# Side-chain swaps in a minibinder against a DUF4286 protein

A phenylalanine on one of the target's strands stood out at this site, surrounded by hydrophobic side chains from the binder. The target was a DUF4286 domain-containing protein from the Bacteroidota/Chlorobiota group, and the 80-residue minibinder met it with two strands and a helix.

Target sequence: MKIIYNVTVSIDHDVQAEWLTWMKVDHIPAVLATGCFLEAKLSKILAEESGGLAYSIQYLCQDADTLEMYQEKHAPELQNIHHAKYLGKYAAFRTILRVEEVFKK

Starting binder: NKKPEKNPLKLNLDVPMPKSGTYVKFDVEVWFDENDEVDFLVVDPDDPDVEVEVTDEERAAIKKALNRFPSVFRQMIYGV

Predicted complex (target, then binder):
Amino acid sequence: MKIIYNVTVSIDHDVQAEWLTWMKVDHIPAVLATGCFLEAKLSKILAEESGGLAYSIQYLCQDADTLEMYQEKHAPELQNIHHAKYLGKYAAFRTILRVEEVFKK
Amino acid sequence: NKKPEKNPLKLNLDVPMPKSGTYVKFDVEVWFDENDEVDFLVVDPDDPDVEVEVTDEERAAIKKALNRFPSVFRQMIYGV
């Protein structure tokens, strides 16, 4: 069963544009290059926040075993890169979703 | 902190620790208290029924990180 690995990031206003470009050009492609994910969807969360701008990155994974391998083998290095670059300028949280069904219009 | 009767939001949160200059991961349960403010408790990553004590420094850092997302949490808890 496919899994969505969702990362929600609050990024400071003064670095948001630079961060968004880096995410699109460098970081999300590096995550995909691990081969663990089928696709990634980057979305701005439309919510009024006083402390920063919120984004969702949804990585689609083929199964739970593949996500576990990503978490063990790749996630620490990739998270450390983001951490080092944006230290003190963001907070993030993760949610794990199981795809029950996809509906199309 | 008193957890409400309805299911709180469960998260794996990356928290910047200002004094050490590191990020620390916490598993938290998040809700809005009676004053409509974000409240939480920290749980054991291996057993989410077990509350974990945190230092005053950790509590302040977690609260600061959670306060970056109140509208996001409101959508997740109360949205359709």
């Amino acid at each position: 069963m496919k899994i969505i690995y969702n990362v929600t990031v609050s990024i400071d206003h003064d670095v948001q544009a630079e961060w968004l470009t880096w995410m699109k050009v460098d970081h999300i492609p590096a995550v995909l290059a691990t081969g663990c994910f089928l696709e990634a969807k980057l979305s701005k969360i439309l919510a009024e926040e006083s402390g920063g701008l919120a984004y969702s990155i949804q990585y689609l994974c083929q199964d739970a075993d593949t996500l576990e391998m990503y978490q063990e083998k790749h996630a620490p290095e990739l998270q450390n890169i983001h951490h080092a670059k944006y230290l003190g300028k963001y907070a993030a949280f993760r949610t794990i979703l199981r795809v029950e069904e996809v509906f199309k219009k | 902190n008193k957890k409400p009767e309805k299911n709180p939001l469960k998260l794996n949160l990356d928290v910047p620790m200002p004094k050490s200059g590191t990020y620390v991961k916490f598993d938290v349960e998040v809700w809005f208290d009676e004053n409509d403010e974000v409240d939480f408790l920290v749980v054991d990553p291996d057993d989410p029924d077990v509350e974990v004590e945190v230092t005053d420094e950790e509590r302040a850092a977690i609260k600061k990180a959670l306060n970056r997302f109140p509208s996001v949490f409101r959508q997740m808890i109360y949205g359709v």

All structures and outcomes here were computed, and no experiment supported them. Each mutant was compared with the parent sequence, the best design up to that point.

## L11W

Binder L11, on the first strand, rested against that phenylalanine, target F93. Tryptophan here was predicted to be damaging. It kept the F93 contact and reached target T95, while binder Q75 lost its hydrogen bond to the target's L46 backbone. The bulkier ring may have fitted poorly despite its reach.

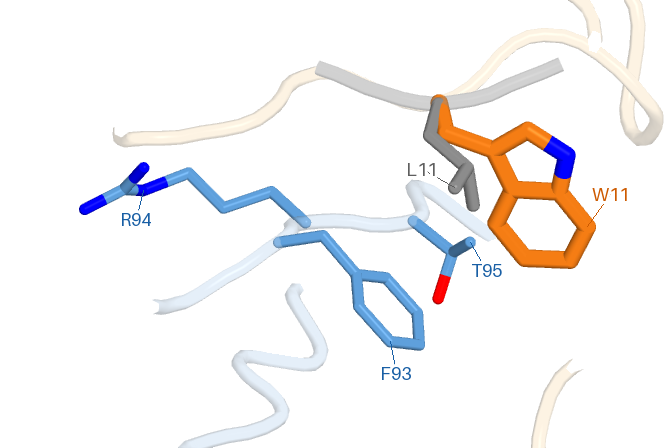
L11W beside target F93, R94 and T95, with the old side chain gray, the new one orange and target residues blue. These views use one predicted model apiece and draw its polar contacts as dashes; a bond that most other predictions lack is treated as absent in the text.

## T55S

Binder T55 lay in a loop without lasting target contact. Serine was predicted to be tolerated, with essentially no change, and was not kept. It made no steady contact either, so the missing methyl group probably mattered little.

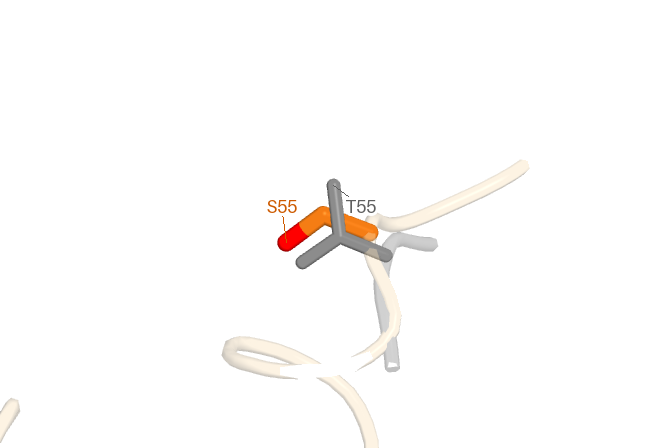
T55S, with no target residue near enough to draw.

## F73H

From the binder's helix, F73 leaned on target F93. The swap to histidine was predicted to be damaging. H73 still met F93, but a smaller, more polar ring probably suited this hydrophobic patch less well. Binder Q75 lost its bond to target L46 here too.

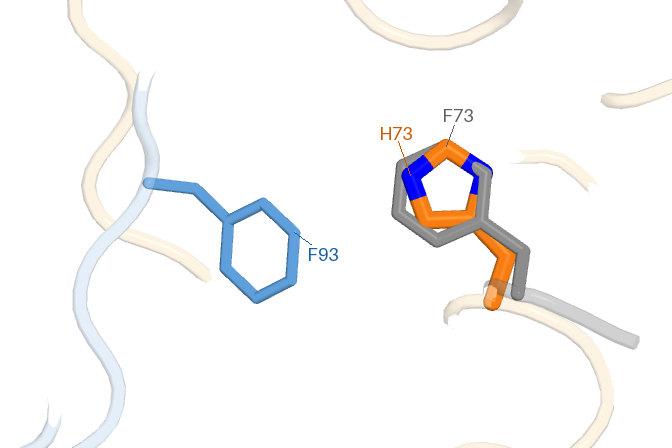
F73H next to target F93.

## R68Y

Binder R68, also helical, formed a salt bridge with target D12, hydrogen-bonded to the side chain and backbone of target S10, and lay against S10 and target Y90. Tyrosine was predicted to be damaging. It touched target S10, Y90 and A91 and bonded to S10 through its own backbone, but this apparently could not replace arginine's charge pairing and side-chain hydrogen bonding.

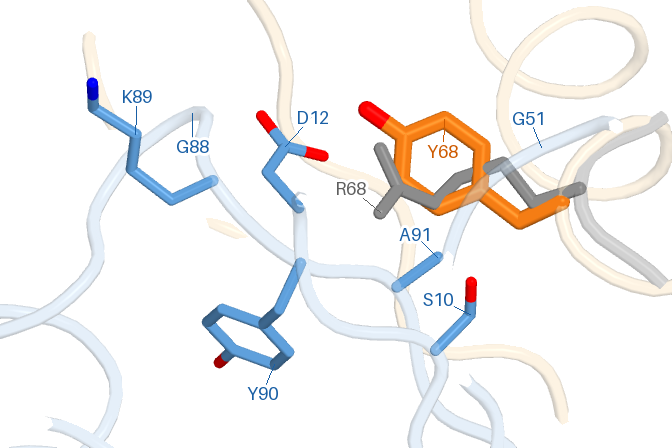
R68Y among target residues including S10, D12, Y90 and A91.

## N12G

On the first strand, binder N12 held target R94 through both a backbone-to-backbone hydrogen bond and a side-chain one. The glycine mutant was predicted to be damaging. Only the backbone bond survived at this position, while elsewhere binder R68 gained contact with target G51 and binder Q75 released target L46. The lost side-chain bond, or glycine's tendency to loosen strands, could account for the result.

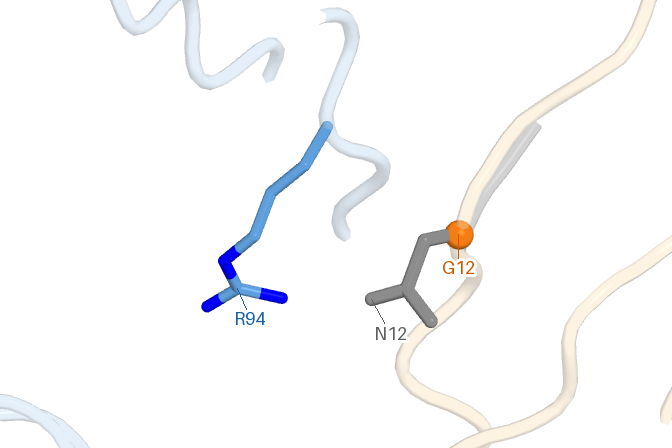
N12G beside target R94.

## D14A

Binder D14, on the same strand, sat against target A92, paired backbones with it and made a salt bridge to target R94. Trimming it to alanine was predicted to be damaging. The A92 contacts remained and only the salt bridge disappeared, suggesting that a negative charge beside R94 was useful.

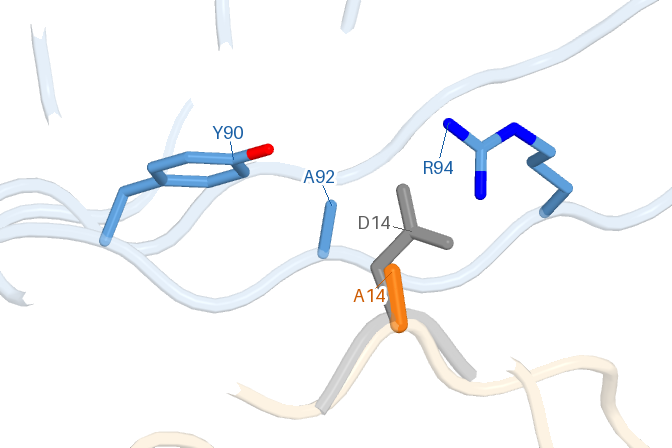
D14A with target Y90, A92 and R94.

## L13G

Between those strand positions, binder L13 only grazed target A92 and F93. Removing its side chain was predicted to be damaging. Glycine grazed the same residues, but binder D14 no longer nestled against A92, and binder Q75 lost its bond to target L46. Leucine may have helped hold the strand in shape.

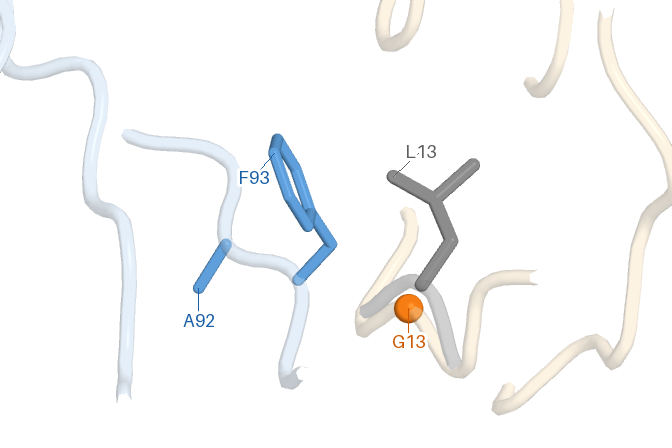
L13G near target A92 and F93.

## F73M

Binder F73, the helical partner of target F93, was next swapped for methionine. This was also predicted to be damaging. M73 still touched F93. Binder D14 and R68 gained hydrogen bonds to target H83 and G51, respectively, and binder Q75 lost its own to target L46. Taken with histidine, the result suggested a preference for a ring that was both large and nonpolar.

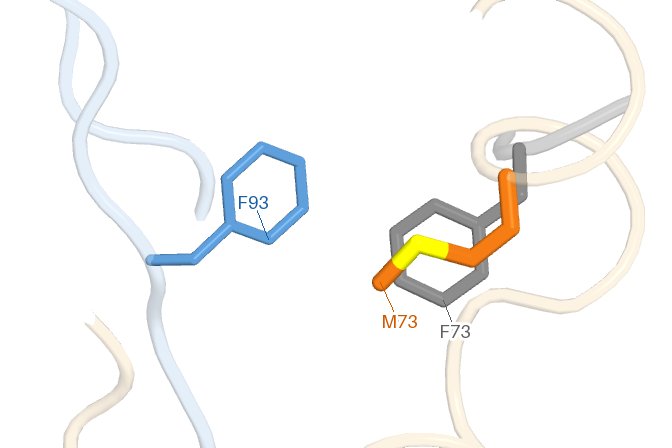
F73M next to target F93.

## K25Q

On the second strand, binder K25 hydrogen-bonded to target Q79 and sat near the similarly charged target R94. Glutamine was predicted to be advantageous, and this mutant became the parent sequence. Q25 kept the Q79 bond without the positive charge, which probably relieved repulsion. Binder Q75 lost its bond to target L46 even here, so that loss alone was a weak explanation for earlier setbacks.

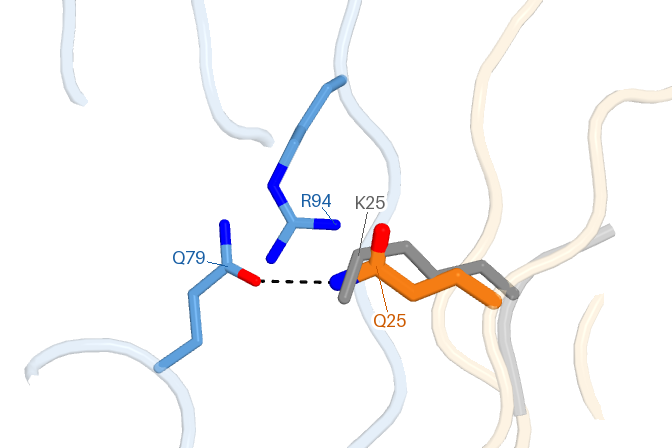
K25Q with target Q79 and R94.

## P8V

Binder P8 occupied a loop and had no persistent contact with the target. Valine was predicted to be advantageous and joined K25Q in the parent sequence. V8 had no persistent contact either, so the contacts did not explain the gain.

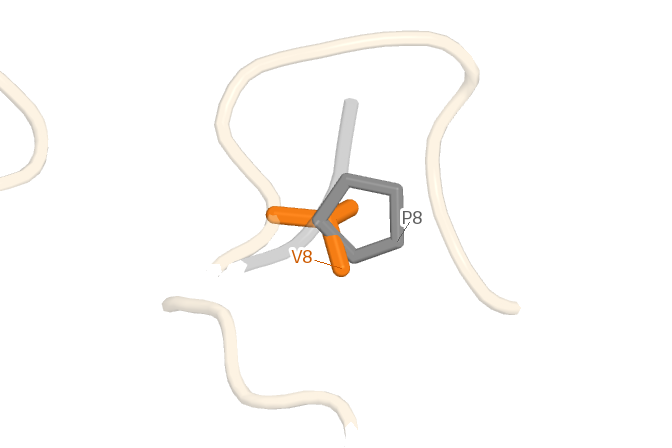
P8V, with no target residue close enough to show.

## T55S on the updated parent

Binder T55, still without a steady target partner in its loop, was again swapped for serine. The change was once more predicted to be tolerated but neutral, and threonine stayed. S55 likewise found no partner, consistent with a position outside the interface.

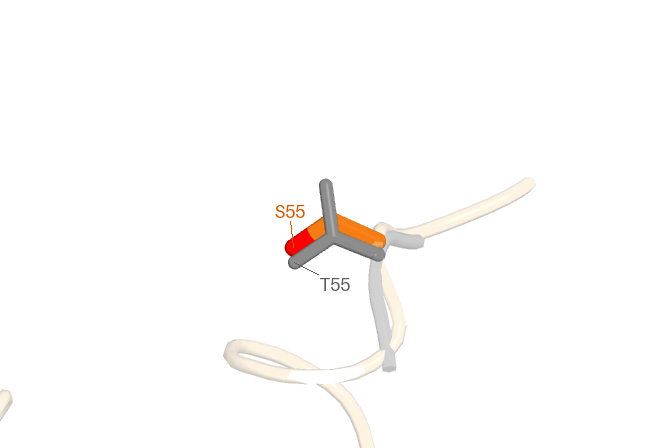
T55S, with no target residue within drawing range.

## Y23S

Binder Y23, on the second strand, lay across target H83, L87 and Y90 and hydrogen-bonded to the nearby target backbone. Shrinking it to serine was predicted to be damaging. S23 engaged only H83, touching it and bonding to it through the binder backbone. New contacts from binder G21 to H83 and from binder R68 to target A91 apparently did not offset the surface the ring had covered.

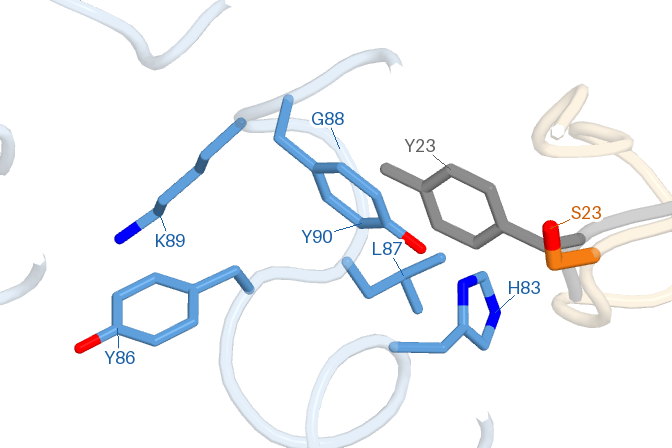
Y23S among target residues including H83, L87, G88 and Y90.

## P16L

Binder P16, on the first strand, made only glancing contact with target Y90. The prediction for leucine was advantageous, and the swap was carried forward with K25Q and P8V. L16 brushed target L87 and G88, while binder R68 settled against target A91. These small changes gave no clear explanation, though removing proline's backbone constraint may have helped the strand.

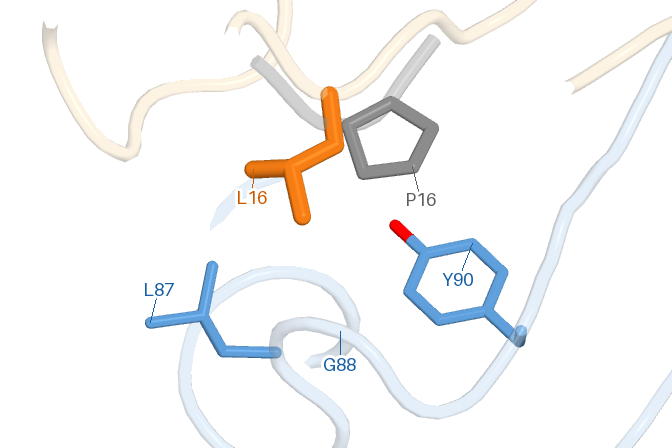
P16L near target L87, G88 and Y90.

## R68E

In this parent sequence, the binder's helical R68 paired with target D12, hydrogen-bonded to target S10 and G51, and touched target S10, Y90 and A91. Reversing its charge was predicted to be severely damaging. Glutamate retained only the A91 contact, and binder S71 no longer rested against target E49, although binder N12 gained packing with target R94. Both tyrosine and glutamate had lost the salt bridge, but glutamate probably also repelled D12.

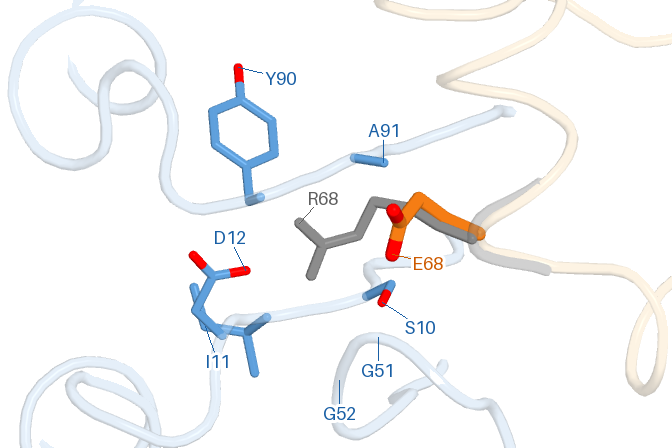
R68E among target residues including S10, D12, G51 and A91.

## Q25D

Binder Q25, hydrogen-bonded to target Q79 from the second strand, was swapped for aspartate. This was predicted to be tolerated, with little difference, so glutamine stayed. D25 lost the Q79 bond and only skimmed target R94. Across lysine, glutamine and aspartate, avoiding positive charge seemed to matter more than keeping that bond.

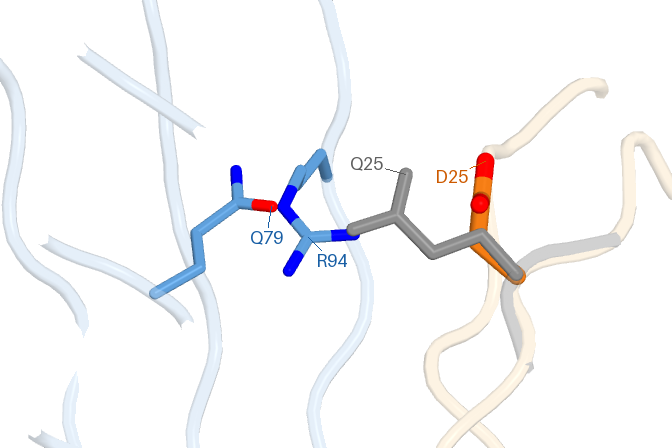
Q25D with target Q79 and R94.

## F69Y

From the helix, binder F69 nestled against target strand residues T8, V9, S10, A91, A92 and F93. Adding a hydroxyl to make tyrosine was predicted to be strongly damaging. Y69 gained hydrogen bonds to the target backbone at S10, A91 and A92 but lost close packing with V9 and A92. Binder R68 and S71 also lost packing with target A91 and E49, respectively. The site was probably too snug to accept the hydroxyl without disturbing the helix.

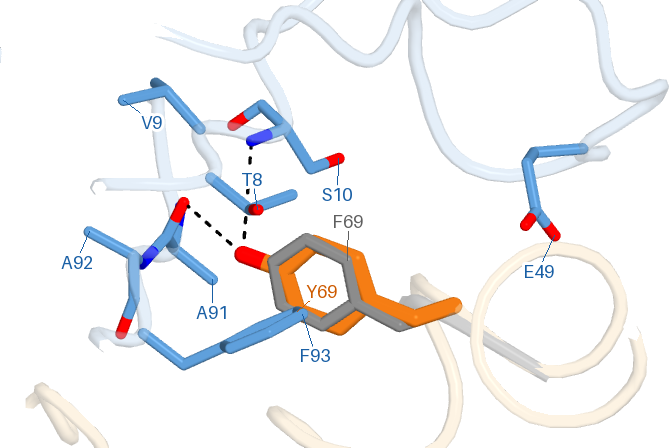
F69Y among target residues including T8, V9, S10, A91, A92 and F93.

## P8V+P16L+K25Q

The best design overall combined these three swaps, which together were predicted to be highly advantageous relative to the start.

Final binder: NKKPEKNVLKLNLDVLMPKSGTYVQFDVEVWFDENDEVDFLVVDPDDPDVEVEVTDEERAAIKKALNRFPSVFRQMIYGV

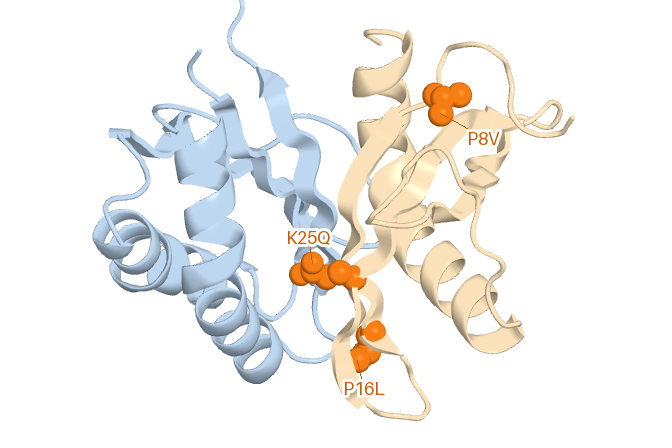
The final complex, with the target pale blue, the binder pale orange and the side chains of P8V+P16L+K25Q as orange spheres.

## What this target wanted from a binder

On the binder's helix, the predictions favored phenylalanine at both 69 and 73, joining binder L11, V72 and M76 around target F93. They also favored arginine at binder 68, facing target S10 and D12. On the binder's strands, they favored backbone pairing with target A92 and R94, supported by binder N12, L13 and an acidic D14. Binder position 23 did better with tyrosine's broad ring, and 25 with no positive charge. Valine at 8 and leucine at 16 were preferred to proline, for uncertain reasons.

The binder swaps most strongly disfavored were an acid at 68 and a hydroxyl on the ring at 69. The predictions also argued against tryptophan at 11, glycine at 12 or 13, alanine at 14, serine at 23, and histidine or methionine at 73.